# Shaping a minibinder for acyl-CoA thioester hydrolase

The target is acyl-CoA thioester hydrolase, with this sequence: MKNIDSSFRVRYAETDQMGVVHHANYPVYLESARITWLDNLGISYKKLEQDGVMLPVYDLQLTYVKPAFFDDIITVKVSLREAPGVKIIFDYKLYNQHDELLTKAATTLIFVDAKTRKPIRCPKPIFDIIMG

The starting binder is: MTREEFFRIAERLLRALAPFFADSPNGTARFRFSDNSVIEMEFRDGTVRVKVSYGADFEGYFERDLSEFRRR

Predicted structure:
């Protein structure tokens, strides 16, 4: 299961006085969509943290194509780029309710042991769920 | 997008991203705009170096201490 969408309505607080979504909101939209993607597979960030695994962002790439506006419904399409190893790479495409592409993005995250603070491979239980 | 708006966006993006990198490994971010402007960030050892290119023209670097962005 590699493509999981999430949708939300833009709130007034996310926009400037012209009703345009502030550019700085998009990284947060990506994070929320990634968390939802994992949750739908039964993988909780909270559980990962309880098990001593951190998943920090290593790289973020974002291309702004078209603005979003107050009251738009944004759909974030999330896909896994490849089987996870030490890194897990997500690709994102954001669309408005008119199926217009707003933003393209990619995030690379690294599995990290919280105690040693060293990179580790994706834990086998998590790997099996993602790839199953 | 005006030059002044572009620099305000860069500041807003830095403030939004800094908490994510304050306690994480080194990392990078890049933001591309439809007018070919680019903001690049390199997070390293508690600092960030921000490179800005307005309309694809290199404008400069600035560095910030990530502790400036930790929330209360």
């Amino acid at each position: 299961m590699k493509n999981i969408d999430s949708s939300f309505r833009v709130r007034y607080a996310e926009t400037d006085q012209m009703g345009v979504v502030h550019h700085a909101n998009y990284p947060v939209y990506l994070e929320s969509a990634r968390i939802t993607w994992l949750d739908n597979l039964g993988i909780s960030y909270k559980k990962l943290e309880q098990d001593g695994v951190m998943l920090p962002v290593y790289d973020l790439q974002l291309t702004y194509v078209k603005p979003a506006f107050f009251d738009d419904i944004i759909t974030v399409k999330v896909s896994l780029r490849e089987a996870p190893g030490v890194k897990i790479i997500f690709d994102y495409k954001l669309y408005n309710q008119h199926d217009e592409l707003l933003t393209k993005a990619a995030t690379t995250l690294i599995f990290v042991d919280a105690k040693t603070r060293k990179p580790i491979r994706c834990p086998k239980p998590i790997f099996d769920i993602i790839m199953g | 997008m005006t030059r002044e708006e572009f620099f305000r966006i860069a500041e807003r993006l830095l403030r939004a991203l800094a908490p994510f990198f304050a306690d994480s490994p080194n990392g990078t971010a890049r933001f591309r705009f439809s007018d070919n402007s680019v903001i690049e960030m390199e997070f390293r050892d508690g600092t960030v170096r921000v490179k800005v290119s307005y309309g694809a023209d290199f404008e400069g670097y600035f560095e910030r201490d990530l502790s400036e962005f930790r929330r209360r």

The structures and the direction of every change in binding are computed predictions, unconfirmed by measurement.

## The binder's first helix and first strand

What happens when the binder takes the swaps Phe20→Met/Gly27→Thr? The predicted effect is positive, and this variant becomes the running best. On the binder's helix, Phe20 rests against target Glu31, while the flexible methionine also reaches target Pro27 and Val28. On the strand, Gly27 only grazes target Tyr58, whereas threonine sits against target Val57 and hydrogen-bonds to its backbone. Either swap could supply the gain, and both are carried forward.

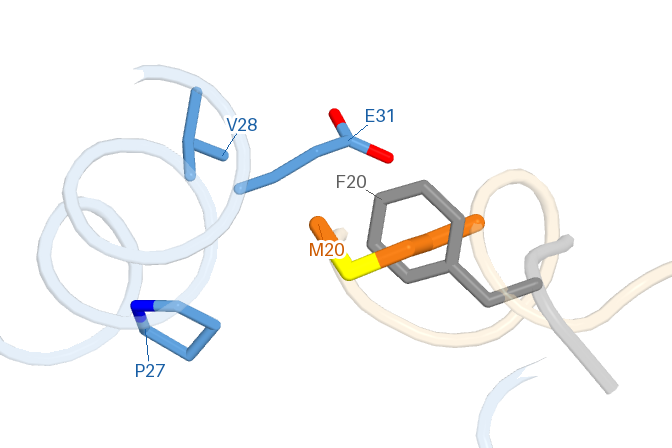
Phe20→Met is shown with the old side chain in gray, the new one in orange, and target Pro27, Val28 and Glu31 in blue. Only one of the repeated predictions is pictured each time, with dashes for its possible hydrogen bonds; only those that persist from model to model count as bonds in the text.

How does Leu13→Glu/Phe31→Val fare? It comes out far behind in the prediction. Helix residue Leu13 covers target Ala24 and Pro27, but glutamate instead hydrogen-bonds to target His23. Strand residue Phe31 touches target Pro27, Leu60, Leu62 and Tyr64, and valine keeps only Leu62 and Tyr64. Placing a charge beside a nonpolar patch is a plausible cost, though the swaps cannot be separated.

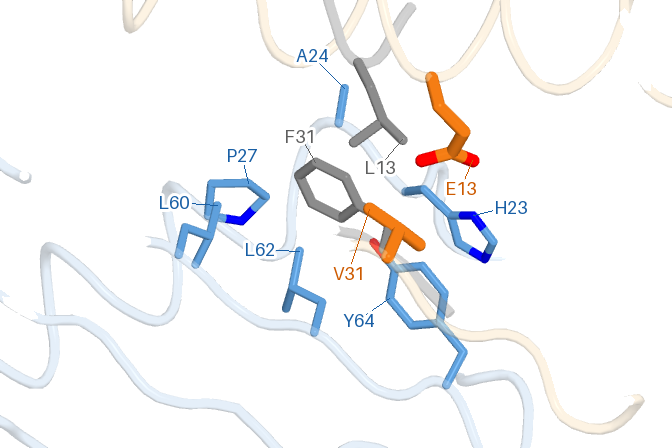
Leu13→Glu/Phe31→Val is shown with target His23, Ala24, Pro27, Leu60, Leu62 and Tyr64.

What about Ile9→Met/Phe33→Leu? This pair is predicted to impair binding. Both positions touch target His23 before and after, and position 33, on the strand, also stays against target Tyr64. The contacts do not explain the loss, although a flat phenylalanine ring may fit these aromatic neighbors better than leucine does.

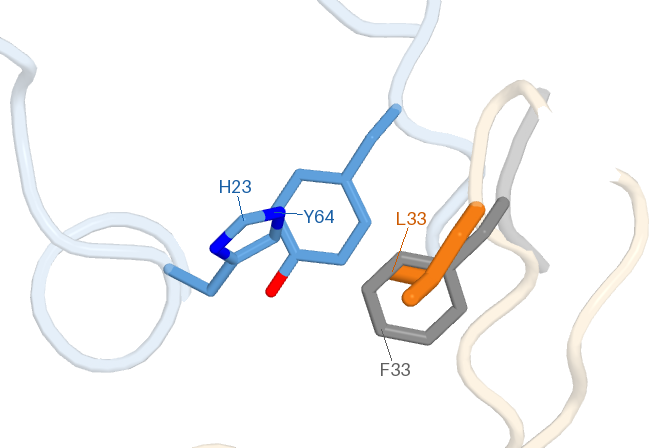
Phe33→Leu appears beside target His23 and Tyr64.

## The strand pairing and the loop before it

Does Asn26→Glu/Arg32→Thr/Glu59→Ala change anything? The prediction stays about level, so the running best stands. Binder loop position 26 only brushes the target, and position 59 has no lasting contact. Position 32 hydrogen-bonds to target Leu62 and Tyr64 backbone to backbone, as paired strands do. Threonine preserves this and the contact with target Thr63, which probably explains the tolerance.

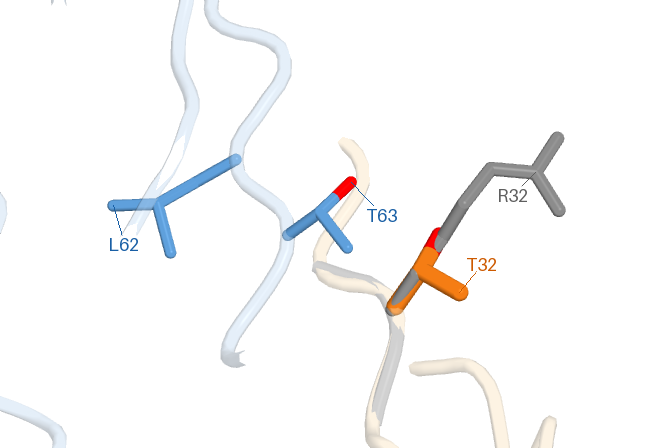
Arg32→Thr is drawn with target Leu62 and Thr63.

Where does Ser24→Pro/Phe31→Leu land? It roughly ties in the prediction and is not kept. Loop position 24 stays at the fringe, near target Pro56. Leucine at 31 holds on to target Leu62 and Tyr64 but gives up Pro27 and Leu60, suggesting that the full reach of the phenylalanine is dispensable.

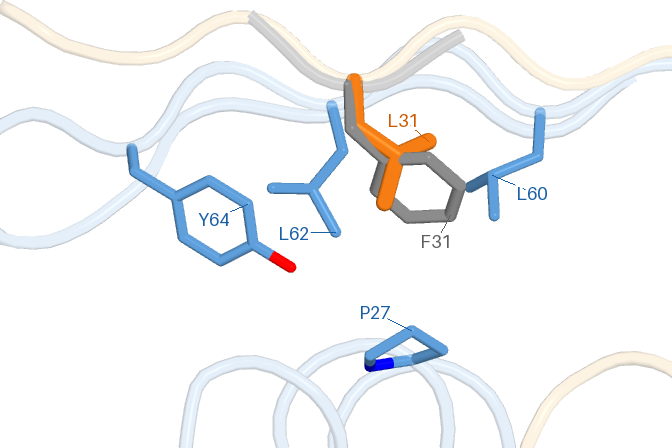
Phe31→Leu is shown among target Pro27, Leu60, Leu62 and Tyr64.

What follows from Arg12→Phe/Ala29→Arg/Arg30→Lys? The predicted effect is strongly negative, and the variant cannot be placed reliably on the target. In the running best, Arg12 hydrogen-bonds to target His22, Ala29 lies against target Leu60, and Arg30 lies along target Gln61. A long, charged arginine may not fit where alanine sits, but without a trustworthy structure that remains a guess.

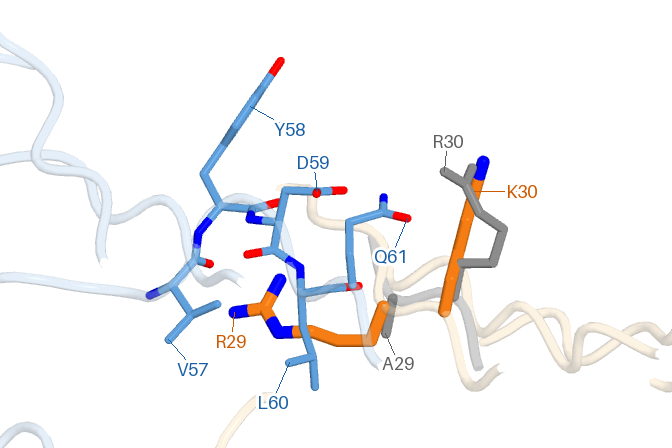
Ala29→Arg/Arg30→Lys is laid onto the earlier design's pose, beside target Val57 through Gln61.

## Around target Pro27 and Leu60

How does the binder respond to Arg12→Trp/Met20→Gly/Thr27→Tyr? The variant falls behind in the prediction. Tryptophan stays against target His22 without the hydrogen bond, and glycine gives up methionine's contacts with target Pro27, Val28 and Glu31. Tyrosine spreads over target Val57 through Leu60 but loses the bond to the Val57 backbone. Its wider coverage apparently cannot offset these losses, and glycine may also loosen the helix.

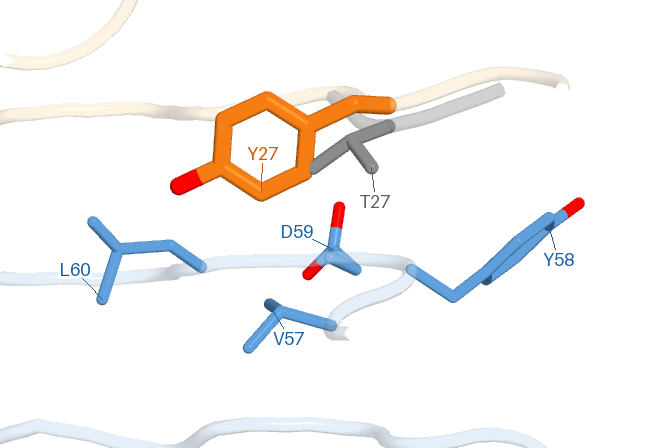
Thr27→Tyr is shown along target Val57, Tyr58, Asp59 and Leu60.

What does Arg30→Tyr/Phe31→Gln do? It is predicted to impair binding. Tyrosine preserves the strand pairing and the contact with target Gln61. Glutamine gains a hydrogen bond to target Tyr64 but loses Pro27 and Leu60. Its polar amide may be poorly suited to this largely nonpolar spot, although the loss of Arg30 could matter too.

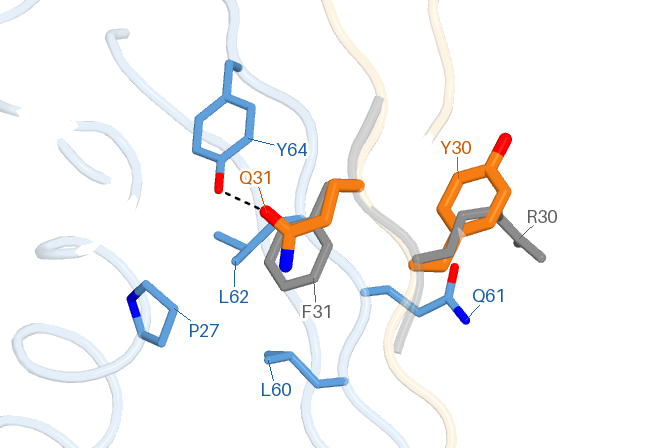
Arg30→Tyr/Phe31→Gln appears with target Pro27, Leu60, Gln61, Leu62 and Tyr64.

And Ile9→Thr/Ala22→Arg/Phe31→Ala? This variant comes out ahead in the prediction, and all three swaps enter the running best. Threonine keeps the contact with target His23, while loop position 22 has no lasting contact either way. Alanine at 31 hardly reaches the target, yet binder Leu17 and Phe21 now meet target Leu60, and binder Ala16 meets target Ala24. Removing the bulky ring may let the helix settle closer, though no swap here is tested alone.

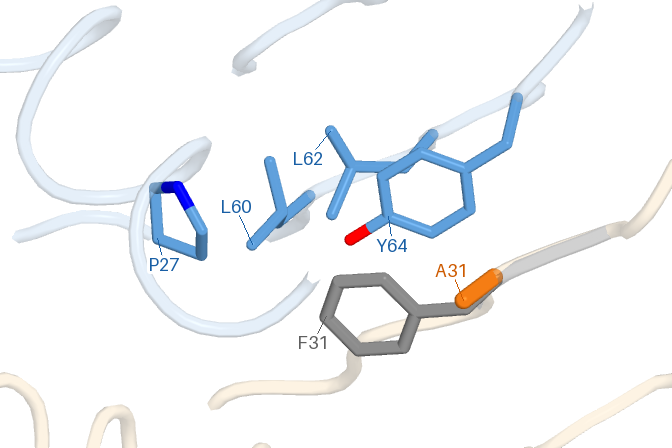
Phe31→Ala is drawn with target Pro27, Leu60, Leu62 and Tyr64.

## The strand and its flanking loops

What comes of Pro25→Ile/Asn26→Glu/Ser34→Pro? Predicted binding is about unchanged, and the swaps are dropped. Isoleucine gives up proline's contact with target Pro56, and position 26 remains peripheral. Proline at 34, which has no backbone amide hydrogen, replaces a backbone bond to target Tyr64 with contacts to Tyr64 and Val65, perhaps an even trade.

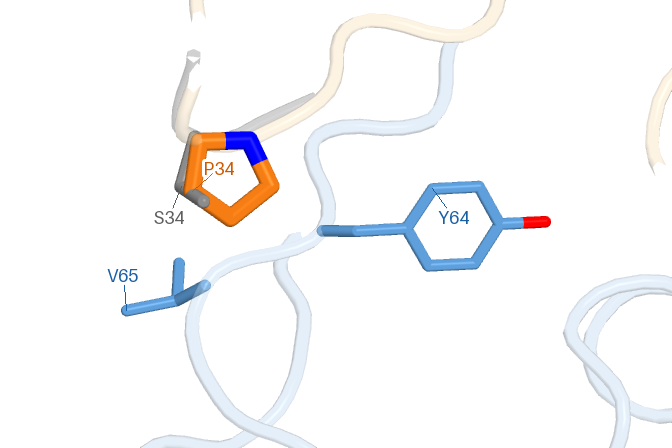
Ser34→Pro is shown beside target Tyr64 and Val65.

Which way does Thr27→His/Arg30→His move the prediction? Its effect is strongly negative. Histidine at 27 still bonds to the backbone of target Val57 and touches Tyr58, but no longer nestles against Val57. Histidine at 30 keeps the pairing and adds a hydrogen bond to target Gln61, while binder Phe21 loses target Leu60. These modest shifts do not explain so large a drop, but they show that an added hydrogen bond guarantees nothing.

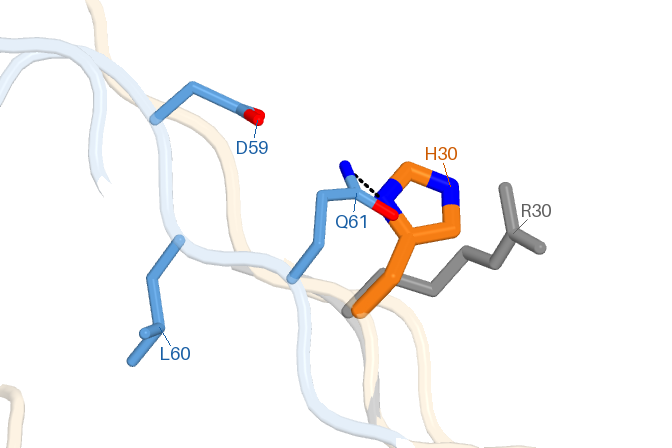
Arg30→His appears with target Asp59, Leu60 and Gln61.

## Around target His23, Ala24 and Tyr64

How does Leu13→Tyr/Thr28→Ile/Arg30→Ile compare with the running best? It comes out behind in the prediction. Tyrosine keeps leucine's partners, extends to target His23 and Leu62, and hydrogen-bonds to target Tyr64. Both isoleucines maintain the pairing, but position 28 loses its hydrogen bond to target Asp59. Binder Leu17 also leaves target Leu60, and binder Ser34 loses its bond to target Tyr64, so the larger ring may be displacing other parts of the interface.

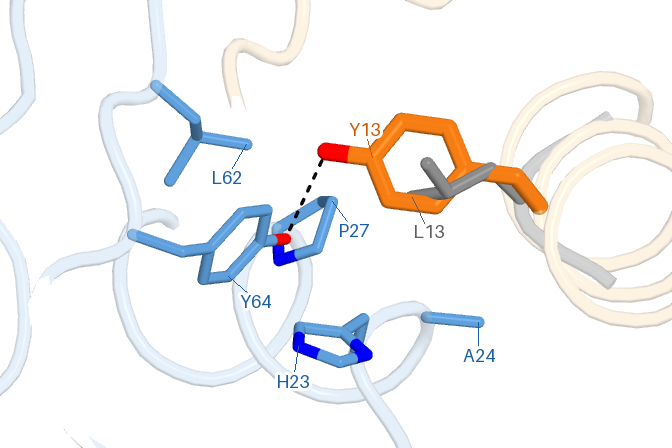
Leu13→Tyr is shown among target His23, Ala24, Pro27, Leu62 and Tyr64.

What is the effect of Leu13→Ser/Ala16→Asn/Phe21→Leu? These helix swaps are predicted to impair binding severely. Serine only skims target Ala24 and loses Pro27, and leucine at 21 retains target Val57 but not Leu60. Asparagine adds a bond to the backbone of target Ala24, which seems poor compensation for a thinner hydrophobic face.

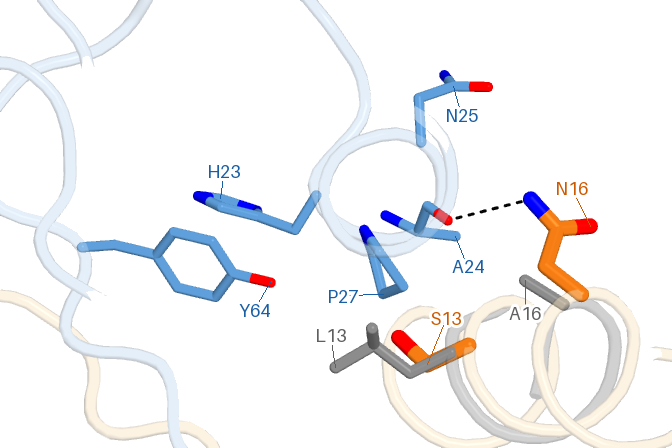
Leu13→Ser/Ala16→Asn is drawn with target His23, Ala24, Asn25, Pro27 and Tyr64.

Does Ser34→Pro/Ser53→Phe shift the balance? The predicted effect is about neutral, leaving the running best in place. Proline again exchanges the backbone bond to target Tyr64 for contact with Tyr64 and Val65. Position 53, on the binder's third strand, does not engage the target steadily as either residue.

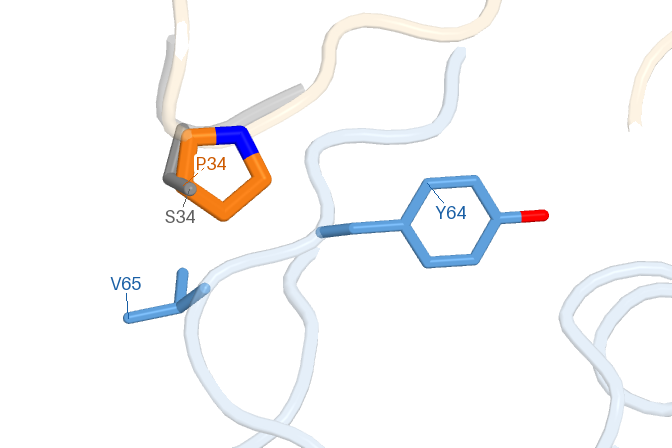
Ser34→Pro appears next to target Tyr64 and Val65.

What happens with Arg12→His/Leu13→Val/Arg32→Ile? The predicted effect is negative. Histidine gives up arginine's contact with target His22, and the shorter valine touches target His23 in place of Ala24 and Pro27. Isoleucine keeps the pairing and adds target Thr63. Since position 32 tolerates other swaps, the helix changes are the likelier cause.

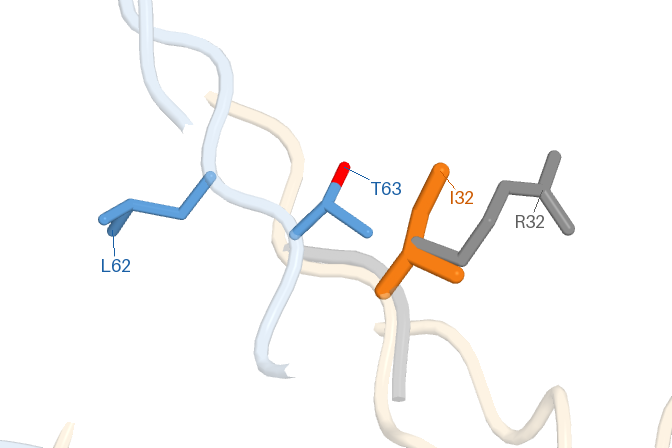
Arg32→Ile is shown with target Leu62 and Thr63.

## Along the target strand from Leu60 to Tyr64

Where does Met20→Ile/Phe21→Ala/Arg30→Glu leave the design? It trails the running best in the prediction. Isoleucine keeps target Pro27 and trades Glu31 for Val57, while alanine loses phenylalanine's hold on target Val57 and Leu60. Glutamate preserves the contacts of position 30, but the salt bridge from binder Arg72 to target Glu31 disappears. Lost hydrophobic cover and lost charge pairing could both contribute.

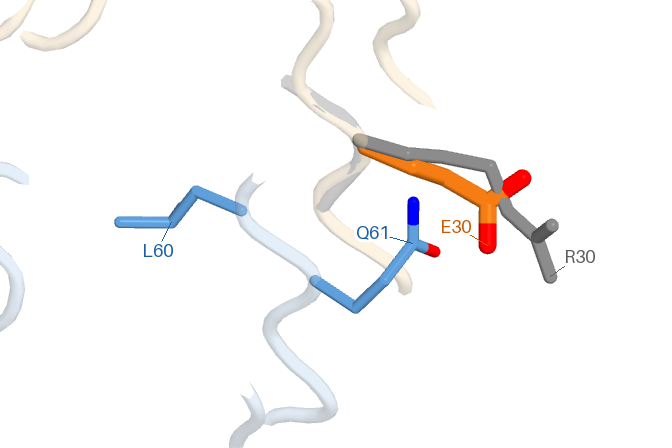
Arg30→Glu is drawn beside target Leu60 and Gln61.

How about Arg32→Thr/Ser34→Pro? The pair comes out about even in the prediction and is not adopted. Threonine keeps the backbone bonds to target Leu62 and Tyr64, and proline makes its familiar exchange at target Tyr64 and Val65. This agrees with the earlier variants carrying either swap.

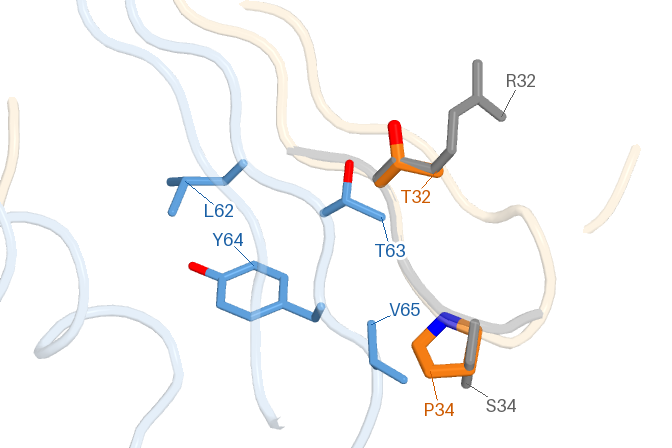
Arg32→Thr/Ser34→Pro is shown along target Leu62, Thr63, Tyr64 and Val65.

What do Arg32→Val/Ser34→Leu do at the same positions? Predicted binding hardly moves, so the running best remains. Valine, a good strand former, preserves the pairing. Leucine loses the backbone bond to target Tyr64 and only grazes Tyr64 and Val65, suggesting that this bond at the edge of the site contributes little.

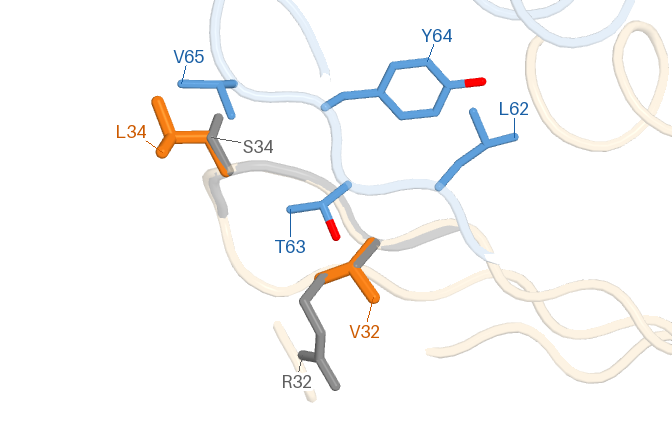
Arg32→Val/Ser34→Leu appears with target Leu62, Thr63, Tyr64 and Val65.

How does Leu17→Ala/Arg30→Ile/Arg32→Lys turn out? It lands far behind in the prediction. Alanine cannot span target Pro27 and Leu60 as leucine does. Positions 30 and 32 stay paired, but binder Thr27 no longer rests on target Val57, and the binder's Ser34 bond and Arg72 salt bridge are lost. A gap in the hydrophobic center is a likely cause, possibly compounded by replacing Arg30.

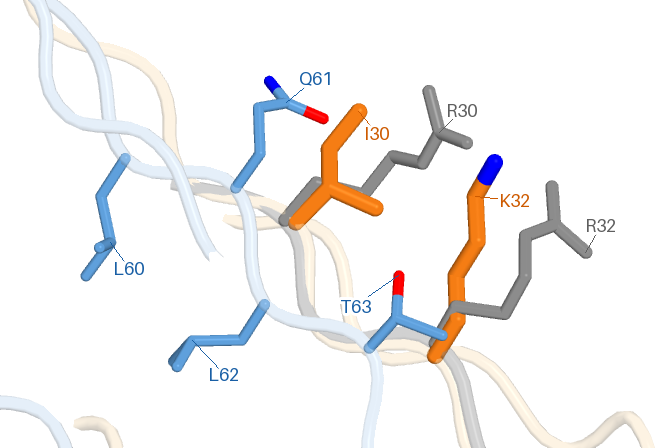
Arg30→Ile/Arg32→Lys is drawn with target Leu60, Gln61, Leu62 and Thr63.

## The whole interface

The best design overall carries Ile9→Thr/Phe20→Met/Ala22→Arg/Gly27→Thr/Phe31→Ala and is predicted to bind better than the start, with a confidently modeled interface. Its sequence is: MTREEFFRTAERLLRALAPMFRDSPNTTARARFSDNSVIEMEFRDGTVRVKVSYGADFEGYFERDLSEFRRR

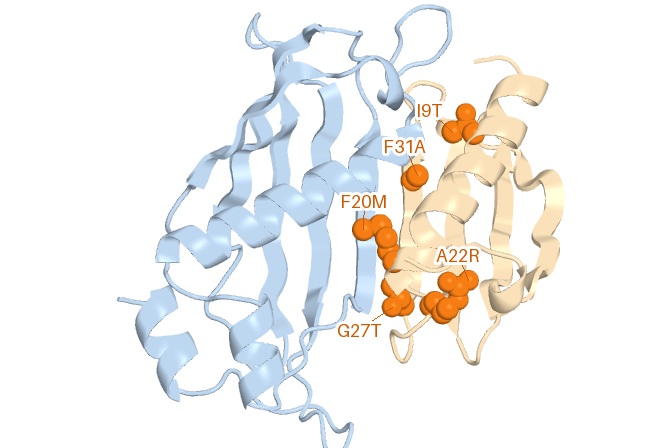
The final complex has the target in pale blue and the binder in pale orange, with side chains that differ from the start as orange spheres.

So what does this target want from a binder? The predictions favor a helix with a hydrophobic face: Leu13 over target Ala24 and Pro27, a small Ala16 beside target Ala24, Leu17 bridging target Pro27 and Leu60, Met20 against target Pro27 and Glu31, and Phe21 over target Val57 and Leu60. Variants that shrink this face or make it polar fall behind, as does the one with tyrosine at 13.

They also favor a strand paired with the target's backbone from Tyr58 to Tyr64. Binder Thr27 and Thr28 add hydrogen bonds to target Val57 and Asp59, small alanines suit positions 29 and 31, and aromatic Phe33 meets target His23 and Tyr64. Arginine is the safer choice at binder positions 12 and 30, since every variant replacing either falls behind, though always alongside other swaps.

Binder positions 32 and 34 accept several kinds of side chain with little predicted change. The main thing to avoid, according to the predictions, is giving up the helix's nonpolar fit in exchange for an extra hydrogen bond.